# Substitutions in a nanobody modelled against a Rieske domain protein

Target, a Rieske domain-containing protein from Alphaproteobacteria: MAWHAVAKAEDVAEGTVRAASAAGIMLALYRIDGAFYATSDVCTHAFALLSDGYLDGDCIECPIHQALFHVPTGEVRSEPASVPLKTYPIRLEGDTLMVEIAED

Starting nanobody (VHH), numbered sequentially along the chain: QVQLQESGGGLVQAGGSLRLSCAASGNTSGIDRMGWYRQAPGKEREFVAGIRGGGTDYADSVKGRFTISRDNAKNTVYLQMNSLKPEDTAVYYCAAFEDPRQRFYWGQGTQVTVSS

The two are predicted to dock like this:
């Protein structure tokens, strides 16, 4: 497990989702009620990127089939998805967001 | 690692057709989804088409005109683009997703230009 710098906190606005990557992994970064979250950017149902979707409260909607996932936990909140998103620990160090990713 | 190599881009007149190919090489056993994105100058990238074990998906702007297919023996996906319009002009990127490692791979892109 290693921590990777993925974005500046100022670049992830409240109520938004932003794409990032580290260690070959596409990540979606979120700012919700002042807290930061990270999930896989790849929808578990289709070949779609959640950073292209719509954040509604603490749920992210996939842009292709409108599957909903709970951002803090990765839990499925609607069909057609049936597999949870992978979530990643995230923390703020200074002005930089860090995400923990398993090493290969 | 996985490498993606695109081919088949070029210049074509409106109403014409092109077929893009994307060959995956390296350790491809974990690739479970492949697809195409595109980015026109001054615009954000957008999803075009995807293929997975359970089917295919298309952006609304290309439905009925584009077809994605896969040859698993060659680890290659194709994008057949028919009835091309000037608004289809973009760099087309192949993409692949490897699970459970969660690795995402992009090709370098191939230019498609549709003249009126």
């Amino acid at each position: 497990m290693a921590w990777h710098a993925v974005a500046k906190a100022e670049d992830v606005a409240e109520g938004t989702v932003r794409a990032a990557s580290a260690a070959g992994i596409m990540l979606a970064l979120y700012r919700i009620d002042g807290a930061f979250y990270a999930t896989s950017d790849v929808c578990t149902h289709a070949f779609a990127l959640l950073s292209d979707g719509y954040l509604d409260g603490d749920c992210i909607e996939c842009p292709i089939h409108q599957a909903l996932f709970h951002v803090p936990t990765g839990e499925v909140r609607s069909e057609p998805a049936s597999v949870p998103l992978k979530t990643y620990p995230i923390r703020l160090e200074g002005d930089t967001l860090m995400v923990e990713i398993a090493e290969d | 690692q996985v490498q993606l190599q695109e081919s088949g881009g070029g210049l074509v007149q409106a109403g014409g057709s092109l077929r893009l190919s994307c060959a995956a090489s390296g350790n491809t056993s974990g690739i479970d989804r492949m697809g195409w994105y595109r980015q026109a100058p001054g615009k954000e990238r957008e999803f075009v088409a995807g293929i997975r074990g359970g089917g295919t998906d298309y952006a609304d702007s290309v439905k009925g005109r584009f077809t994605i297919s896969r040859d698993n023996a060659k680890n290659t996906v194709y994008l057949q683009m028919n009835s091309l319009k000037p608004e289809d002009t973009a760099v087309y990127y192949c993409a692949a997703f490897e699970d459970p490692r969660q690795r995402f791979y992009w090709g370098q892109g191939t230019q498609v230009t549709v003249s009126s």

The site consisted mostly of loops, centred on target residues Val42 to Leu49. The nanobody's CDR1 and CDR2 met the backbone of this stretch, CDR2 also reached target Ile64 and His65, and CDR3 extended across target Ala23 to Met26 and on to Asp104. All structures and binding effects were computed rather than measured, and may be mistaken. Each mutant was compared with the reference, the best design up to that point.

## R33N

Binder Arg33, in CDR1, hydrogen-bonded to the backbone of target Cys43 and Ala46 and lay against target Phe47. With asparagine in its place, the design ranked worse. Asn33 kept only the Phe47 contact, probably being too short to reach the loop backbone.

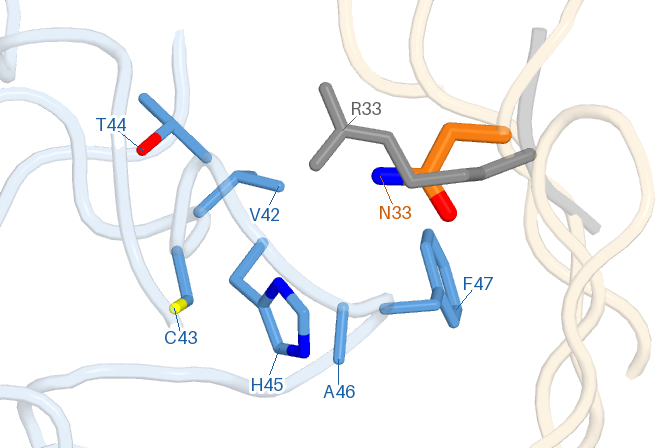
R33N beside target residues Val42 to Phe47, with the old side chain gray, the new one orange and the target blue. Each close-up shows one of several predicted models, with close polar atoms joined by dashes; the text counts only contacts that most of the models share.

## G35T/R52E/F104T

Binder Gly35 grazed target Phe47, and Arg52 in CDR2 hydrogen-bonded to the backbone of target His45. In CDR3, Phe104 made a backbone hydrogen bond with target Gly24 and covered Met26, Val42, Phe47 and Leu49. Predicted affinity decreased sharply, and no reliable pose emerged. The charge reversal and the loss of an aromatic ring were both plausible causes, but the three substitutions could not be separated.

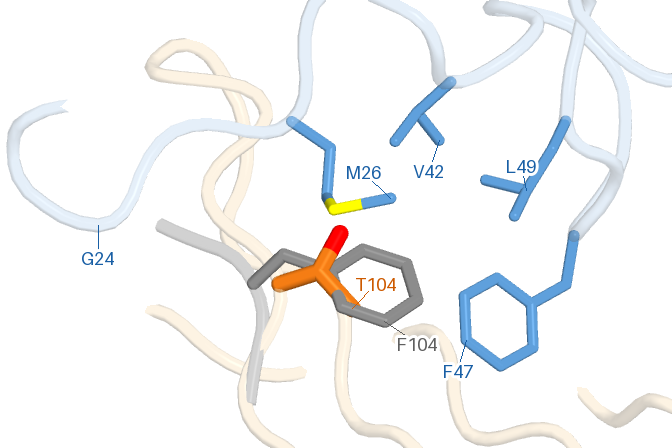
F104T, laid onto the earlier design's pose, with target Gly24, Met26, Val42, Phe47 and Leu49.

## F97Y

Binder Phe97, in CDR3, rested on target Val42 and Phe47. The modelled interface deteriorated when it became tyrosine. Tyr97 retained only Val42, and binder Gln102 traded its hydrogen bond with target Ser40 for one with Tyr88. The added hydroxyl may have fitted this nonpolar spot poorly and shifted the loop.

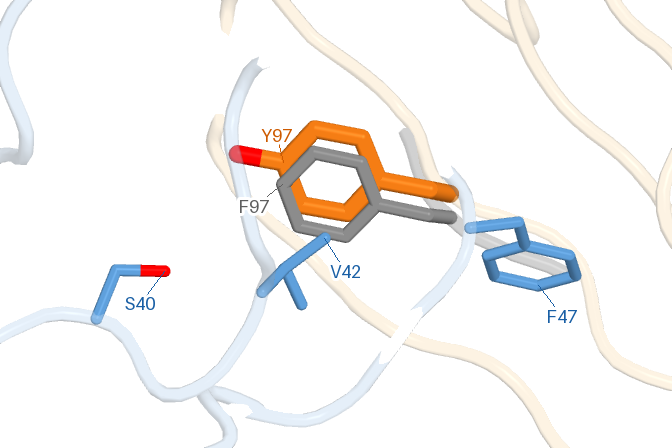
F97Y with target Ser40, Val42 and Phe47.

## R103K

Binder Arg103, in CDR3, hydrogen-bonded to the backbone of target Ala23, lay against Gly24 and formed a salt bridge with Asp104. The lysine mutant ranked better and became the reference. Lys103 kept the Ala23 and Gly24 contacts but lacked the salt bridge in this model, so the contacts did not explain the gain.

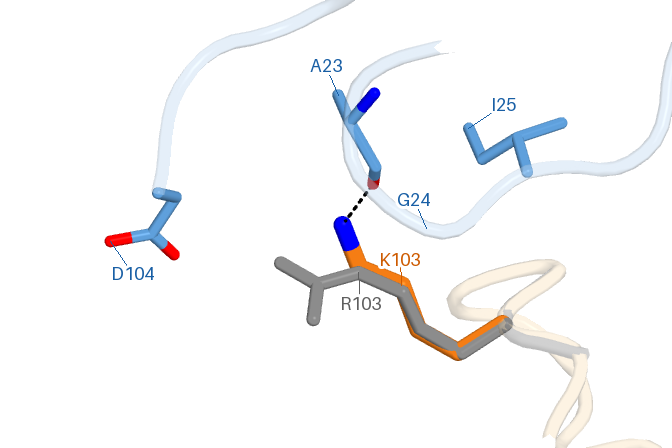
R103K with target Ala23, Gly24, Ile25 and Asp104.

## F104W

In the new reference, binder Phe104 bonded to the target Gly24 backbone and covered Met26, Val42 and Phe47. Tryptophan left predicted affinity essentially unchanged and was not retained. It preserved these contacts and also reached target Leu49, suggesting that the patch accepted a larger ring without rewarding it.

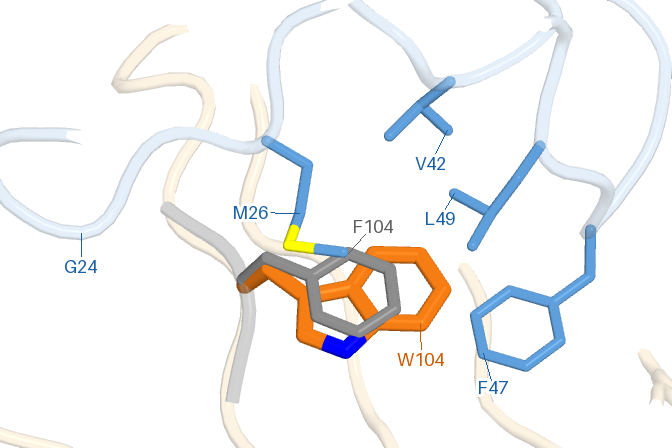
F104W with target Gly24, Met26, Val42, Phe47 and Leu49.

## G30I/P100E/F104W

The same replacement of Phe104 on the hydrophobic patch was combined with substitutions at binder Gly30 (CDR1) and Pro100 (CDR3), neither of which touched the target consistently. The predicted effect was strongly negative, with no dependable pose. Since F104W alone had been neutral, the other substitutions or the combination were implicated. Removing glycine or proline can alter a loop's shape even away from the interface.

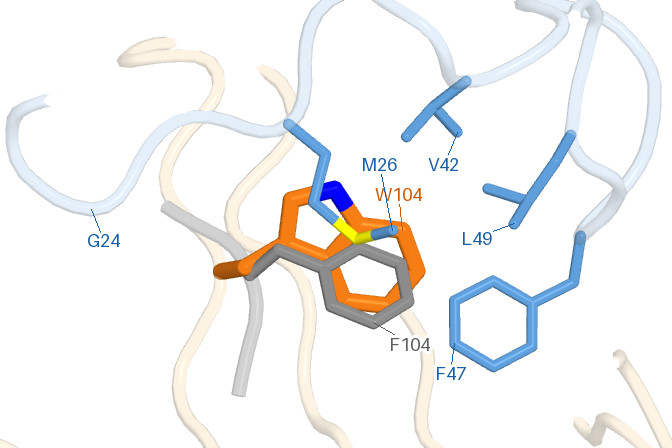
F104W from the triple mutant, with target Gly24, Met26, Val42, Phe47 and Leu49.

## K103F

Binder Lys103 donated a hydrogen bond to the target Ala23 backbone and lay against Gly24. Phenylalanine here ranked worse. The ring contacted target Gly24 and Ile25, but this apparently did not replace the hydrogen bond that both lysine and arginine could supply.

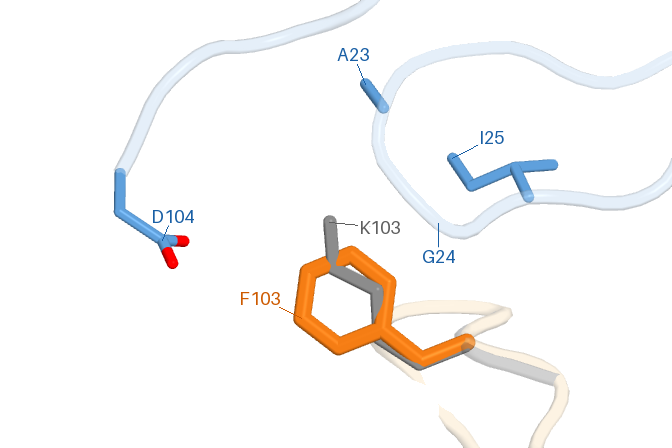
K103F with target Ala23, Gly24, Ile25 and Asp104.

## R101N

Binder Arg101, in CDR3, formed a salt bridge with target Asp104. The asparagine mutant ranked about level with the reference, which was kept. Asn101 only brushed target Ile25, so the salt bridge seemed to contribute little, as is common for ion pairs exposed to water.

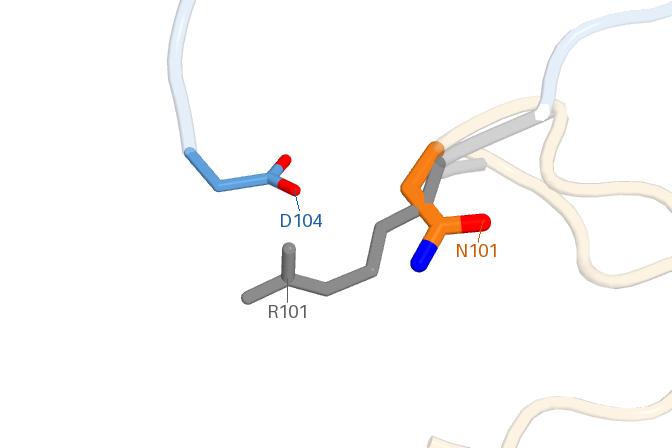
R101N with target Asp104.

## R101F

The same salt-bridging arginine was next replaced with phenylalanine. Predicted affinity decreased markedly. Phe101 made only marginal contact with target Ile25 and Asp104, while binder Arg52 and Asp57 lost their packing against target His45 and Ile64. Because asparagine had been tolerated, the likelier cause was a bulky nonpolar ring disturbing the pose, rather than the missing charge.

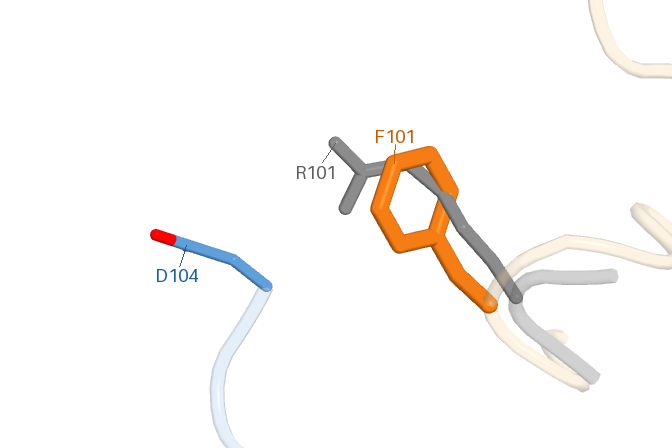
R101F with target Asp104.

## R52S

Binder Arg52 lay against target His45 and hydrogen-bonded to its backbone. With serine, the modelled interface improved, and this mutant became the reference. Ser52 scarcely reached His45, while framework Tyr37 gained contact with target Phe47. Arg33 and Arg52 had both addressed the same short loop, and removing one may have relieved crowding or charge repulsion.

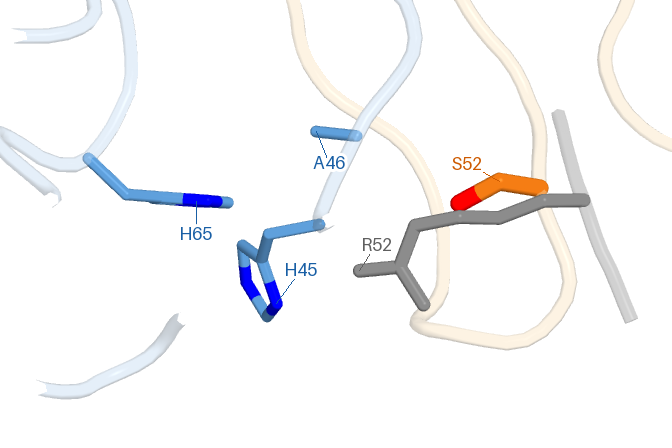
R52S with target His45, Ala46 and His65.

## R33N with Ser52

Binder Arg33 now hydrogen-bonded to the target Cys43 backbone and lay against Ala46 and Phe47. Substituting asparagine in this background ranked far worse, and the nanobody found no convincing pose. With short side chains at both 33 and 52, presumably nothing remained to anchor the loop backbone.

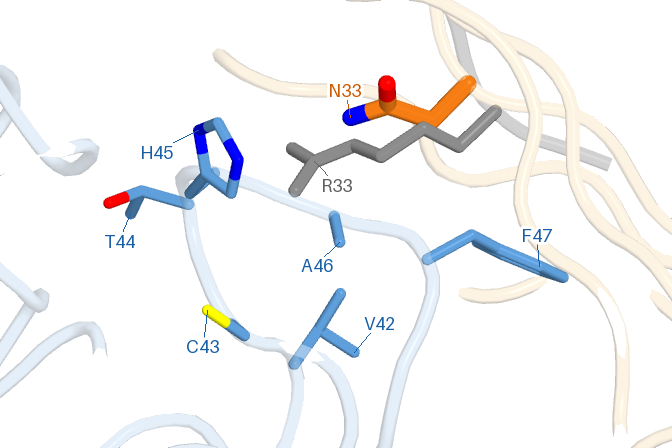
R33N in the Ser52 background, with target Val42 to Phe47.

## A95L

Binder Ala95, at the base of CDR3, sat against target Phe47. Leucine caused the modelled interface to deteriorate severely. Leu95 reached target Met26 as well, but binder Phe104 shifted off Val42 and Phe47, and Lys103 lost its bond to target Ala23. The extra bulk appeared to displace CDR3 from a closely fitted position.

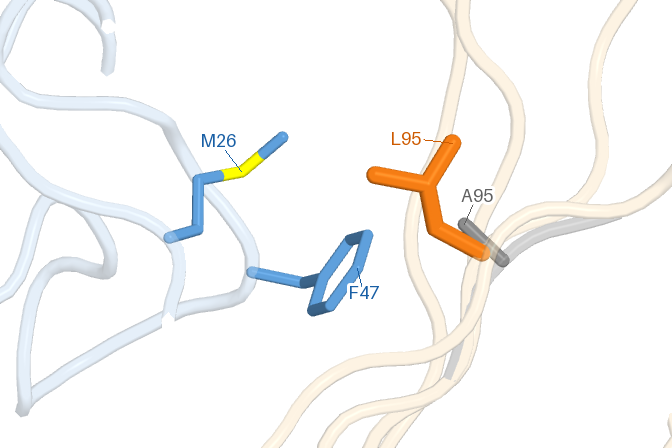
A95L with target Met26 and Phe47.

## G30I/R33N/S52R

Binder Gly30 had no stable target contact, Arg33 held the target Cys43 backbone and touched Ala46 and Phe47, and Ser52 was barely within reach of target His45. Predicted affinity increased, and the triple mutant became the reference.

The restored Arg52 took over the hydrogen bond to Cys43 and lay along target Thr44 to Phe47. Asn33 only skimmed Phe47, Ile30 made no lasting contact, and binder Tyr37 gained a hydrogen bond to the target Leu49 backbone. A single arginine thus seemed able to serve the loop from either position. However, Asn33 with Arg52 had ranked worse in the first mutant, which lacked Ile30 and Lys103, so the background evidently mattered and no one substitution could be credited.

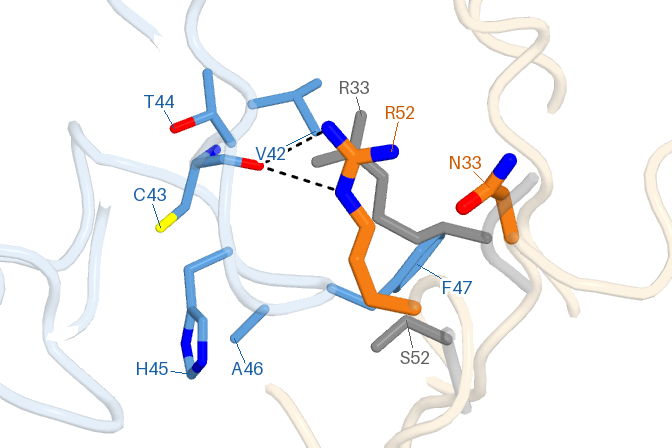
S52R and R33N with target Val42 to Phe47.

## I30G/N33R/F97T

Binder Ile30 lay clear of the target, Asn33 skimmed target Phe47, and Phe97 rested on target Val42. The predicted effect of replacing all three was strongly negative. Arg33 lay against target Thr44, Ala46 and Phe47, and Thr97 touched Val42 and Phe47, but the hydrogen bonds from binder Arg52 to Cys43 and from Tyr37 to Leu49 disappeared. Renewed competition between the arginines may have contributed, as may the loss of the ring at 97.

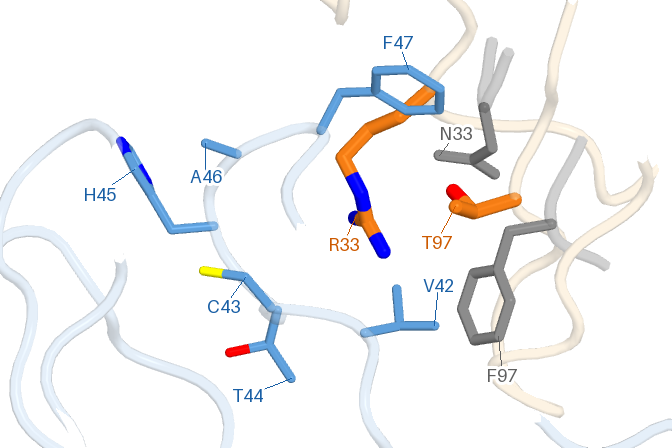
N33R and F97T with target Val42 to Phe47.

## R52E

Binder Arg52 bonded to the target Cys43 backbone and ran along Thr44 to Phe47. The glutamate mutant ranked far worse and yielded no reliable pose. A carboxylate cannot donate hydrogen bonds to backbone carbonyls and would tend to repel them, and Asn33 was probably too short to compensate.

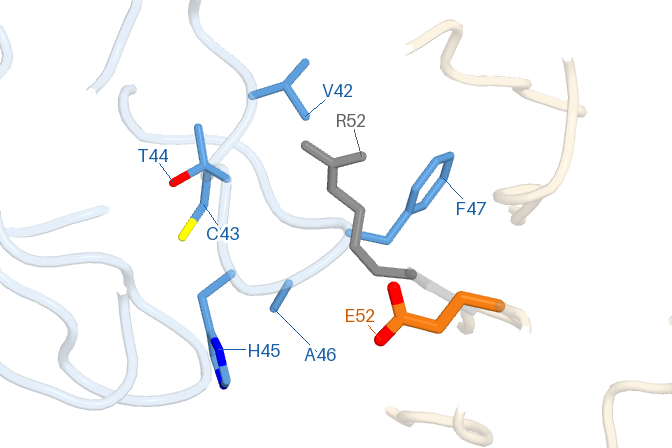
R52E with target Val42 to Phe47.

## A95F

Binder Ala95, still against target Phe47, was replaced with phenylalanine. Predicted affinity decreased steeply, and no credible pose was obtained. Together with the leucine result, this suggested that there was little room beyond a methyl group.

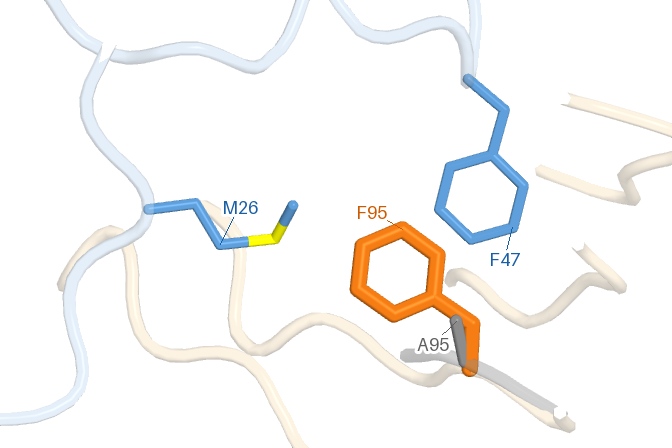
A95F with target Met26 and Phe47.

## The best design and what the target favors

The best design carried G30I/R33N/R103K, with position 52 back at arginine. It ranked far better than the starting nanobody, and its interface was predicted with confidence.

Final sequence: QVQLQESGGGLVQAGGSLRLSCAASGNTSIIDNMGWYRQAPGKEREFVAGIRGGGTDYADSVKGRFTISRDNAKNTVYLQMNSLKPEDTAVYYCAAFEDPRQKFYWGQGTQVTVSS

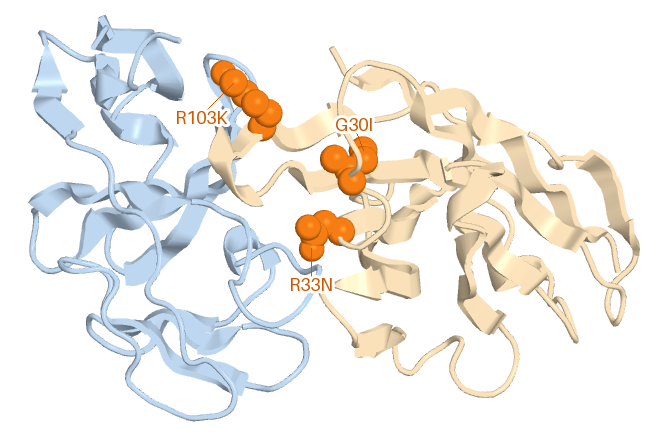
The final complex, with the target pale blue, the binder pale orange and the side chains that differ from the start as orange spheres.

The predictions favored one arginine hydrogen-bonding to the backbone of the target loop from Cys43 to Ala46. It could come from binder position 33 or 52, and in the best design it came from 52, alongside Asn33 and Ile30. Short side chains at both positions were strongly disfavored, as was glutamate at 52.

The hydrophobic patch of target Met26, Val42, Phe47 and Leu49 was best matched by phenylalanine at binder position 97, phenylalanine or tryptophan at 104, and a small alanine at 95. Framework Tyr37 and Trp106 bordered target Leu49, binder Asp57 hydrogen-bonded to target His65, and Gln102 to target Ser40, although none of these was varied.

At the edge of the site, the models preferred lysine at 103, which bonded to the target Ala23 backbone and, in the final model, also paired with target Asp104. Position 101 accepted either arginine or asparagine. The predictions argued against phenylalanine at 101 or 103, tyrosine at 97 and added bulk at 95.